# Mutating a minibinder against a single-stranded DNA-binding protein

Target, a single-stranded DNA-binding protein from Planctomycetaceae: MASLNRVVLVGNLTRDIELRYTPNGTAVTDVPLAINRVWFDKSTNERKEETTFVDVTVWGRTAEVAGQYLSKGRPCLIEGRLTLDQWTDRESGQRRSRLKVIGESLQLLGGRPQIAAEHAGQPAPVTAG

Starting binder, 88 residues: SDYFDAEKIEEILKEQEEYIKEAEREGGNEYLLMQINMIREVAFMKIRAYRRSGYKDEKLKESIMVLFIAYRGLFKELRENEEEMRNQ

This is the structural model for those sequences.
Amino acid sequence: MASLNRVVLVGNLTRDIELRYTPNGTAVTDVPLAINRVWFDKSTNERKEETTFVDVTVWGRTAEVAGQYLSKGRPCLIEGRLTLDQWTDRESGQRRSRLKVIGESLQLLGGRPQIAAEHAGQPAPVTAG
Amino acid sequence: SDYFDAEKIEEILKEQEEYIKEAEREGGNEYLLMQINMIREVAFMKIRAYRRSGYKDEKLKESIMVLFIAYRGLFKELRENEEEMRNQ
């Protein structure tokens, strides 16, 4: 039995990155993306636009790269997976769940990488994973 | 291994470049074109890295496959949008 759980997102950051650390020193942050879609609706003969907002949780080196290179308005590509967070509400006792995206790699295209060597050529995409 | 062929994927991406550039000149769907171009740039970068690994890095292989699948879906959508514009 084979399963596939992969998400590819291309969008722009809606705010700056706030990098945090766990007690054992692992970096973590959310990458908040706006993802736009435009299509032509034949039934109304109109151009339609839709924006979806997605928070992508990243850990470790991926989180550190996000903190170093991403800022509000910047475009990026994220590869990741869906995960279902589940918990019980302490006050009501009700089971709660939230579908989240966990980012496994991050690419910044068109930006200037801080790690890249001196600039005889074009900036390379920054890879985290 | 499997029927994965990074060189064939690269060939397809290159063959479709002129269509994408023409869609950009015609003022096509700007979000779709941006998404396509970002995926293409990342795919080319990962194909080069995969080749440098001697075709041995399984994480790069998986990433290239997923990116190419996403690319094909977006490229199909681009063609459909362009055909609809011309049928007006």

The binder's second helix initially covers a largely hydrophobic patch of target strands and an adjoining loop, including Val10, Leu77 and Leu109. Its third helix reaches target Arg6, Lys42 and Glu79, while the loop before the second helix meets target Val38.

All structures and binding outcomes here come from computational prediction, not measurement. Each round mutates the incumbent, the best design so far, and is compared with it.

## Round 1: p.Glu30Lys, p.Glu62Val

Q: What does replacing two glutamates do?

A: It is predicted to destabilize the complex, and the variant cannot be placed reliably. Binder Glu62, in the third helix, forms a salt bridge with target Arg6 that valine cannot make. Binder Glu30 grazes target Arg47, which might repel a lysine. Either could matter.

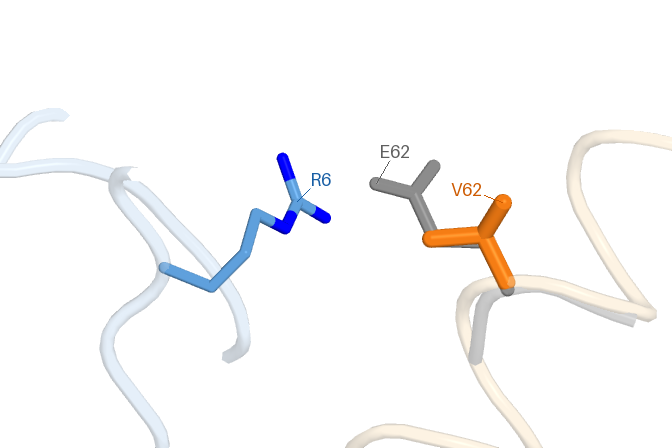
Binder p.Glu62Val beside target Arg6, with the old side chain gray, the new one orange and target residues blue. Throughout, dashed lines are the polar contacts of just the one model drawn; a bond that most other predictions lack is treated as absent in the text.

## Round 2: p.Asn29Gln, p.Gln88Arg

Q: How do a longer amide and a terminal arginine fare?

A: Predicted affinity decreases. Binder Asn29, in the loop, touches target Val38 and hydrogen-bonds to its backbone; glutamine keeps no lasting contact, perhaps being too long. Position 88 stays peripheral, and binder Glu62 loses its salt bridge.

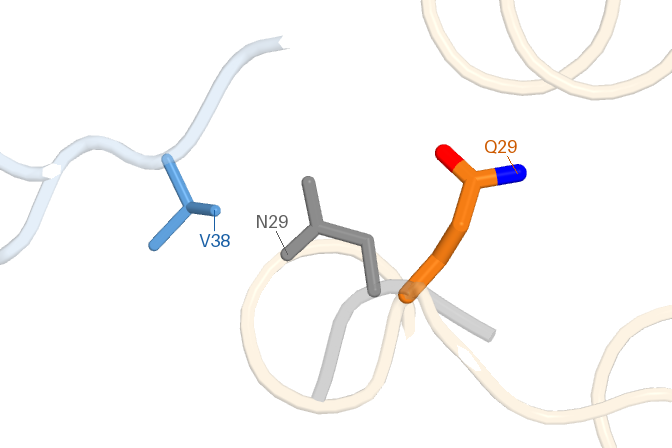
Binder p.Asn29Gln beside target Val38.

## Round 3: p.Glu11Lys, p.Tyr31Asp

Q: What follows from these changes in charge?

A: The variant scores below the incumbent. In the second helix, binder Tyr31 rests against target Asn36 and Val38, but aspartate keeps only Asn36. A carboxylate probably suits the greasy valine poorly. Position 11 stays off the interface.

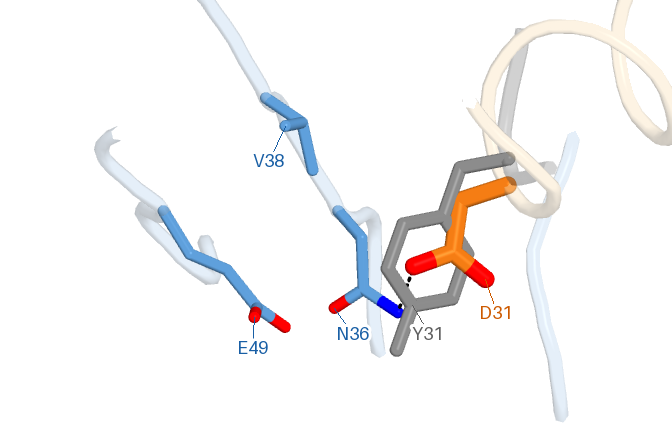
Binder p.Tyr31Asp with target Asn36, Val38 and Glu49.

## Round 4: p.Val66Ile, p.Glu77Thr

Q: How does this third-helix pair perform?

A: It brings a predicted loss. Binder Ile66 meets target Arg6 as valine does, while Thr77 gives up a faint contact with target Val38. Binder Asn29 loses its hydrogen bond, Tyr31 leaves target Val38 and Leu67 leaves target Glu79, suggesting a disturbed fit.

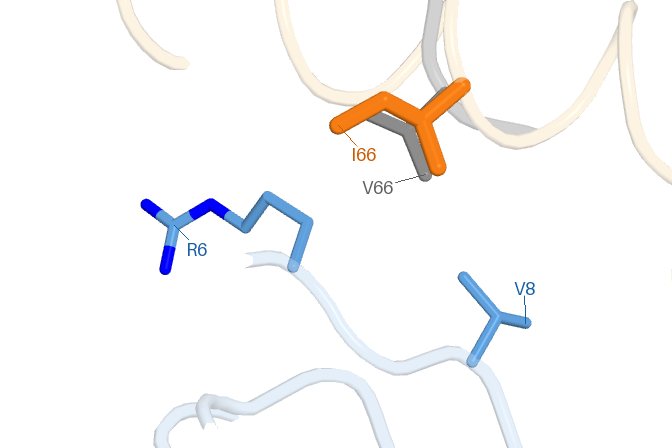
Binder p.Val66Ile with target Arg6 and Val8.

## Round 5: p.Asn29Phe, p.Glu84Lys

Q: What do an aromatic ring and a charge reversal bring?

A: They are predicted to stabilize the complex, and the variant becomes the incumbent. Binder Phe29 trades a hydrogen bond for nonpolar contact with target Val38 and Trp39. Binder Lys84 forfeits the salt bridge to target Lys42 and leans on Phe40 instead.

Binder Asn81 now touches target Trp39 and hydrogen-bonds to the Phe40 backbone, and binder Met85 also reaches Phe40. Covering this aromatic strand plausibly outweighs the lost bonds and binder Ile39's weakened contact with target Leu77, though neither mutation is tested alone.

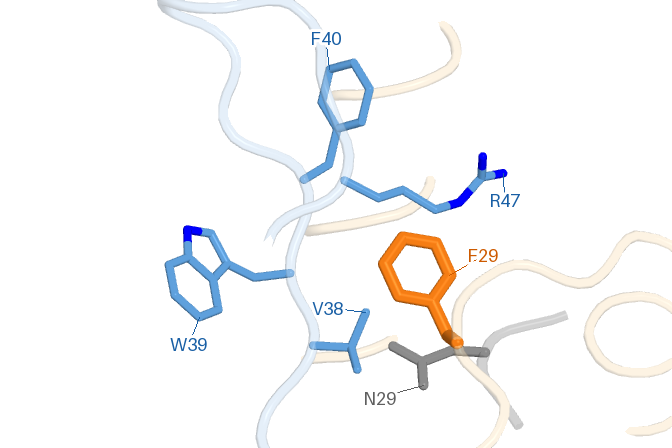
Binder p.Asn29Phe with target Val38, Trp39, Phe40 and Arg47.

## Round 6: p.Tyr31Ala, p.Met34Glu, p.Glu41Gln

Q: How does the second helix take three mutations?

A: Predicted affinity increases, and all three carry forward. Binder Ala31 still touches target Val38 but drops tyrosine's hydrogen bond to Asn36. Binder Glu34 loses methionine's marginal contacts with target Val10 and Asn12, and binder Gln41 only brushes target Leu109. These thinner contacts do not explain the gain.

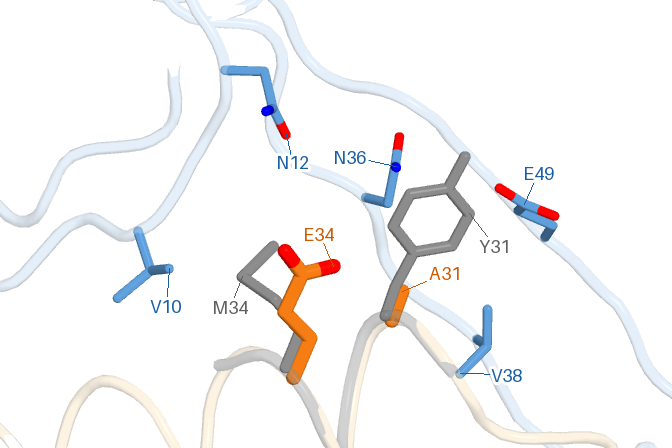
Binder p.Tyr31Ala and p.Met34Glu with target Val10, Asn12, Asn36, Val38 and Glu49.

## Round 7: p.Leu32Gln, p.Glu77Leu

Q: What happens when one leucine goes and another arrives?

A: The pair is expected to reduce affinity sharply, leaving no dependable binding arrangement. Binder Leu32 and Glu77 only skim target Val38, with Glu77 also near Arg37. Such light contacts explain little; the binder's own packing may suffer.

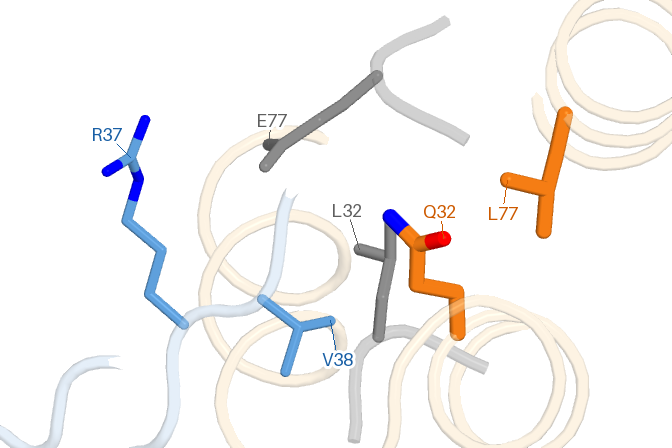
Binder p.Glu77Leu and p.Leu32Gln, overlaid on the earlier pose, with target Arg37 and Val38.

## Round 8: p.Leu32Ala, p.Met38Ile, p.Val42Phe

Q: What does reshaping these hydrophobic side chains do?

A: The result is a large predicted loss. Binder Ile38 keeps target Val10 and Leu109 but exchanges methionine's contacts with Pro75 and Cys76 for Leu77. Binder Phe42 keeps target Gln107 and swaps Leu77 for Leu109. Binder Ala32 makes no lasting contact, and binder Leu67 loses target Leu77. Branching and bulk may fit this patch poorly.

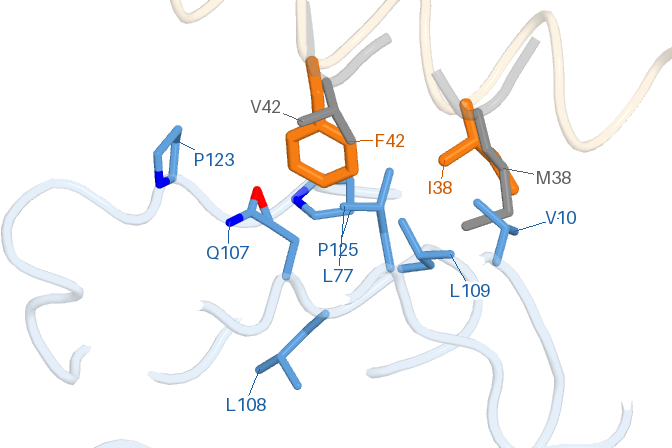
Binder p.Met38Ile and p.Val42Phe with target Val10, Leu77, Gln107, Leu108 and Leu109.

## Round 9: p.Phe29Leu, p.Ile39Leu

Q: How does leucine serve at these positions?

A: The variant scores far below the incumbent. Binder Phe29 spans target Val38, Trp39 and Phe40, whereas leucine misses Phe40. Binder Leu39 presses more firmly on target Leu77 than isoleucine does. The ring's reach may matter, although its effect is not isolated.

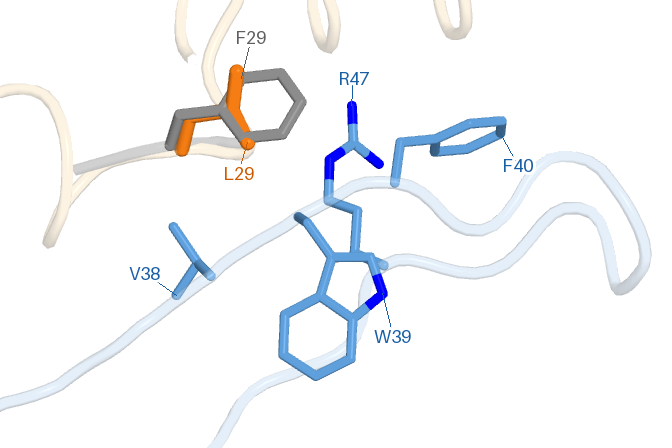
Binder p.Phe29Leu with target Val38, Trp39, Phe40 and Arg47.

## Round 10: p.Phe29Asn, p.Met85Lys

Q: What comes of restoring asparagine alongside a new lysine?

A: Predicted affinity decreases steeply, and the binder's placement becomes uncertain. Both mutations remove nonpolar partners of target Phe40. Binder Met85, in the third helix, also lies against target Arg47, where lysine could face repulsion.

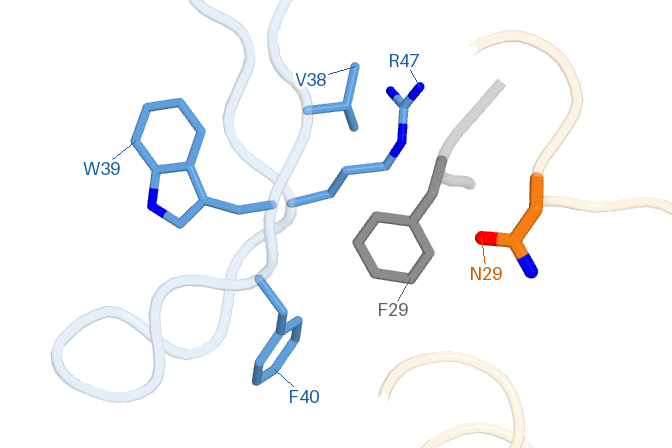
Binder p.Phe29Asn with target Val38, Trp39, Phe40 and Arg47.

## Round 11: p.Leu32Phe, p.Asn87Glu

Q: How do an added ring and an acidic tail fare?

A: They are predicted to destabilize the complex. Binder Asn87 hydrogen-bonds through its backbone to target Lys42; glutamate merely grazes that lysine despite its opposite charge. Binder Phe32 remains marginal at target Val38. A new contact between binder Val42 and target Leu109 apparently cannot compensate.

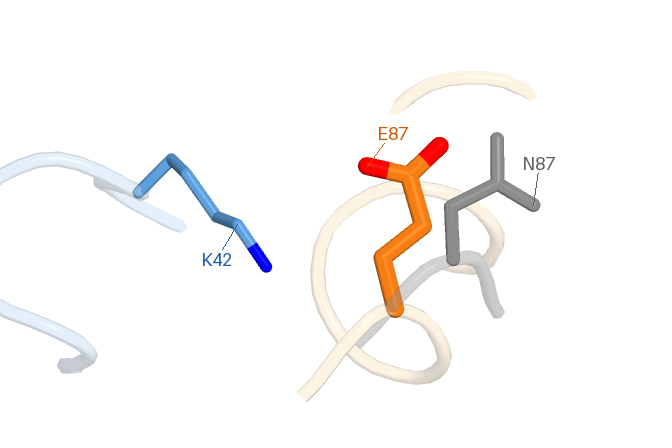
Binder p.Asn87Glu beside target Lys42.

## Round 12: p.Phe75Tyr, p.Asn81Gln

Q: What is the effect of two conservative mutations?

A: The design scores below the incumbent. Binder Gln81 preserves asparagine's contact with target Trp39 and its hydrogen bond to the Phe40 backbone, and position 75 stays away from the target. The contacts leave this loss unexplained.

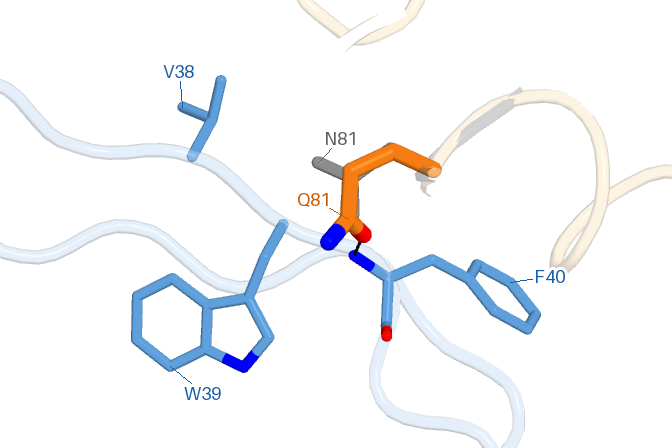
Binder p.Asn81Gln with target Val38, Trp39 and Phe40.

## Round 13: p.Leu67Val, p.Met85Ile

Q: How does the third helix respond to beta-branched residues?

A: A large predicted loss follows, with no trustworthy placement. Binder Leu67 sits against target Val8, Leu77 and Glu79, and binder Met85 against target Phe40 and Arg47. The replacements have less reach and suit helices less well, possibly loosening both regions.

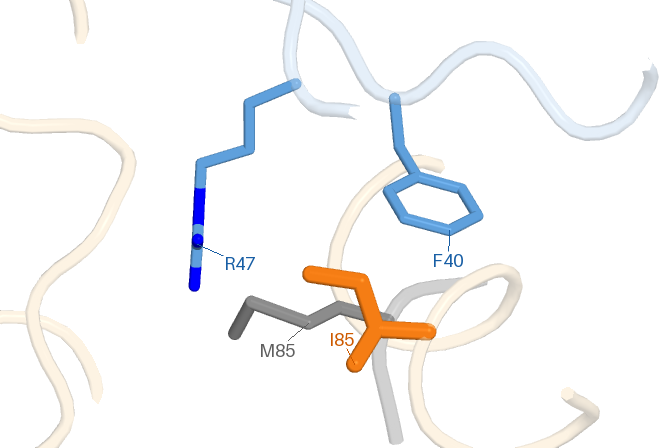
Binder p.Met85Ile with target Phe40 and Arg47.

## Round 14: p.Met45Gln, p.Ser63Ile, p.Lys84Leu

Q: What do these polarity swaps produce?

A: They are expected to reduce affinity greatly, and the modelled complex is unreliable. In the incumbent, binder Met45 touches target Pro125, Ser63 hydrogen-bonds to target Glu79, and Lys84's backbone bonds to target Lys42. Isoleucine cannot replace serine's hydroxyl, and glutamine probably suits proline less well, but no single cause is established.

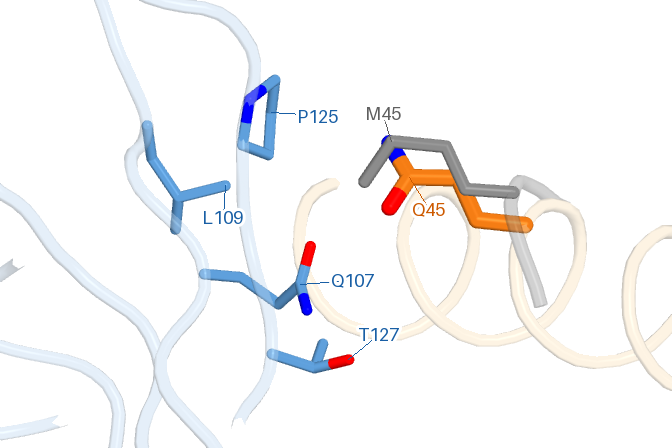
Binder p.Met45Gln with target Gln107, Leu109, Pro125 and Thr127.

## Round 15: p.Phe29Asn, p.Ala31Tyr, p.Met85Arg

Q: How do two reversions combine with an arginine?

A: Predicted affinity falls sharply, and no convincing pose emerges. As in round 10, target Phe40 loses its phenylalanine and methionine partners, and a positive charge may approach target Arg47. Returning tyrosine to binder position 31, beside target Val38, provides no rescue.

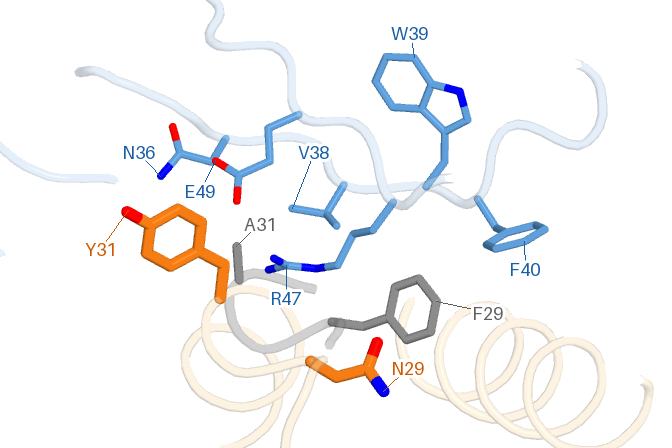
Binder p.Ala31Tyr and p.Phe29Asn with target Asn36, Val38, Trp39, Phe40, Arg47 and Glu49.

## Round 16: p.Val42Ser, p.Lys84Gln

Q: What do two neutral polar residues do?

A: They are expected to enhance affinity, making this the incumbent. Binder Val42 rests on target Leu77 and Gln107, whereas serine only skims Gln107, Leu108 and Leu109. Binder Gln84 lies against target Phe40, replacing lysine's backbone bond to Lys42.

The pose shifts: binder Met38 gains target Gly110, and binder Lys46 hydrogen-bonds to target Gln107 and touches Ile115. Meanwhile binder Phe29 leaves target Trp39 and Phe40, and binder Gln35 leaves target Val10. A smaller residue 42 may permit this reseating, but either mutation could contribute.

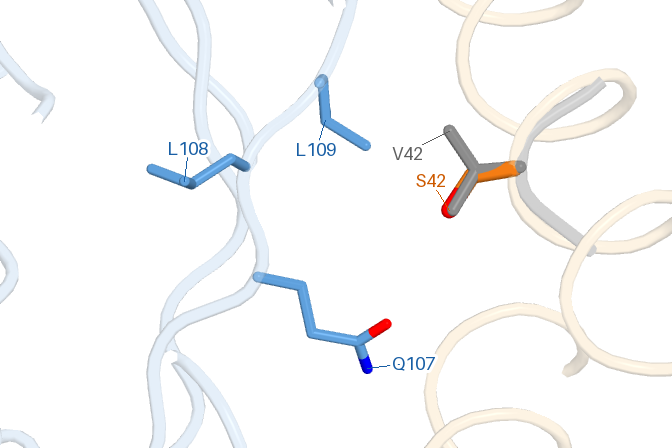
Binder p.Val42Ser with target Gln107, Leu108 and Leu109, the previous binder overlaid on the variant's pose.

## Round 17: p.Phe29Leu, p.Asp57Glu

Q: How do these loop mutations fare?

A: The variant scores far below the incumbent and cannot be positioned with confidence. Binder Phe29 now lies against target Val38 and Arg47, while binder Asp57 only brushes target His119. Leucine may cover the arginine less well than a flat ring, though Glu57 could share responsibility.

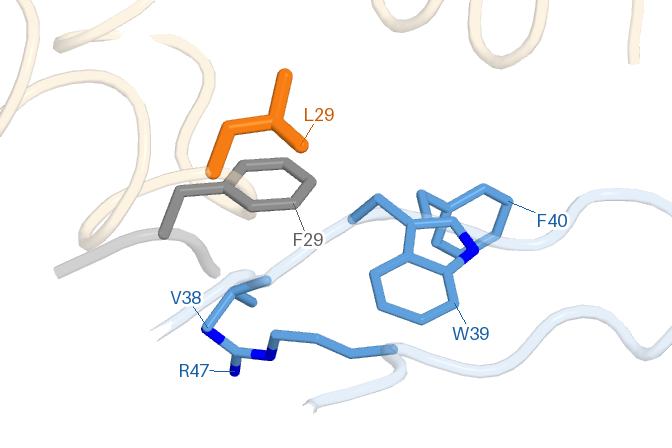
Binder p.Phe29Leu with target Val38, Trp39, Phe40 and Arg47.

## The overall best design

The round 16 design scores far above the start and has a confidently predicted interface. It carries p.Asn29Phe, p.Tyr31Ala, p.Met34Glu, p.Glu41Gln, p.Val42Ser and p.Glu84Gln.

Final binder: SDYFDAEKIEEILKEQEEYIKEAEREGGFEALLEQINMIRQSAFMKIRAYRRSGYKDEKLKESIMVLFIAYRGLFKELRENEEQMRNQ

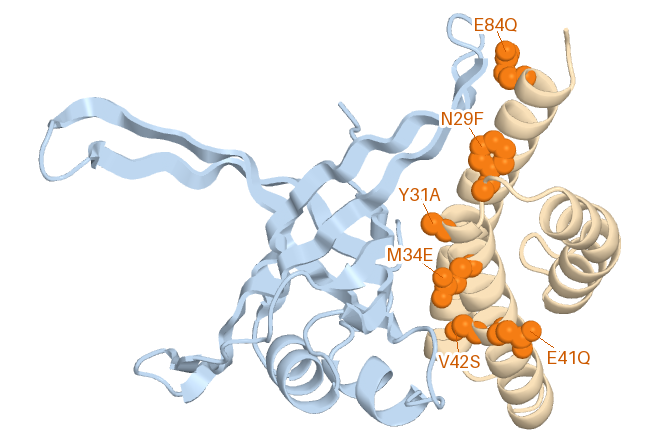
The final complex, target pale blue and binder pale orange, with side chains that differ from the start as orange spheres.

## What this target wants

Mutations always come in groups here, so preferences at single positions are inferences.

Around target Val38, Trp39, Phe40 and Arg47, the predictions favor an aromatic ring at binder position 29, neutral amides at 81 and 84, and methionine at 85. Asn81 supplies hydrogen bonds to the strand's backbone.

On the central patch, they favor hydrophobic side chains: binder Met38 against target Pro75, Leu109 and Gly110, Ile39 against Val10, Val66 against Val8 and Leu77, and Leu67 against Gln107. Small residues suit binder positions 31 and 42.

Toward the target's C-terminus, the modelled interface mixes packing with polar bonds. Binder Met45 meets target Pro113, and binder Leu60 covers target Ile115 and His119. Binder Lys46 bonds to target Gln107 and Glu118, while binder Lys59 and Ser63 hydrogen-bond to target His119.

The predictions disfavor variants that replace Phe29, Leu32 or Met85, put bulk at 42, shorten Leu67 or remove Ser63's hydroxyl.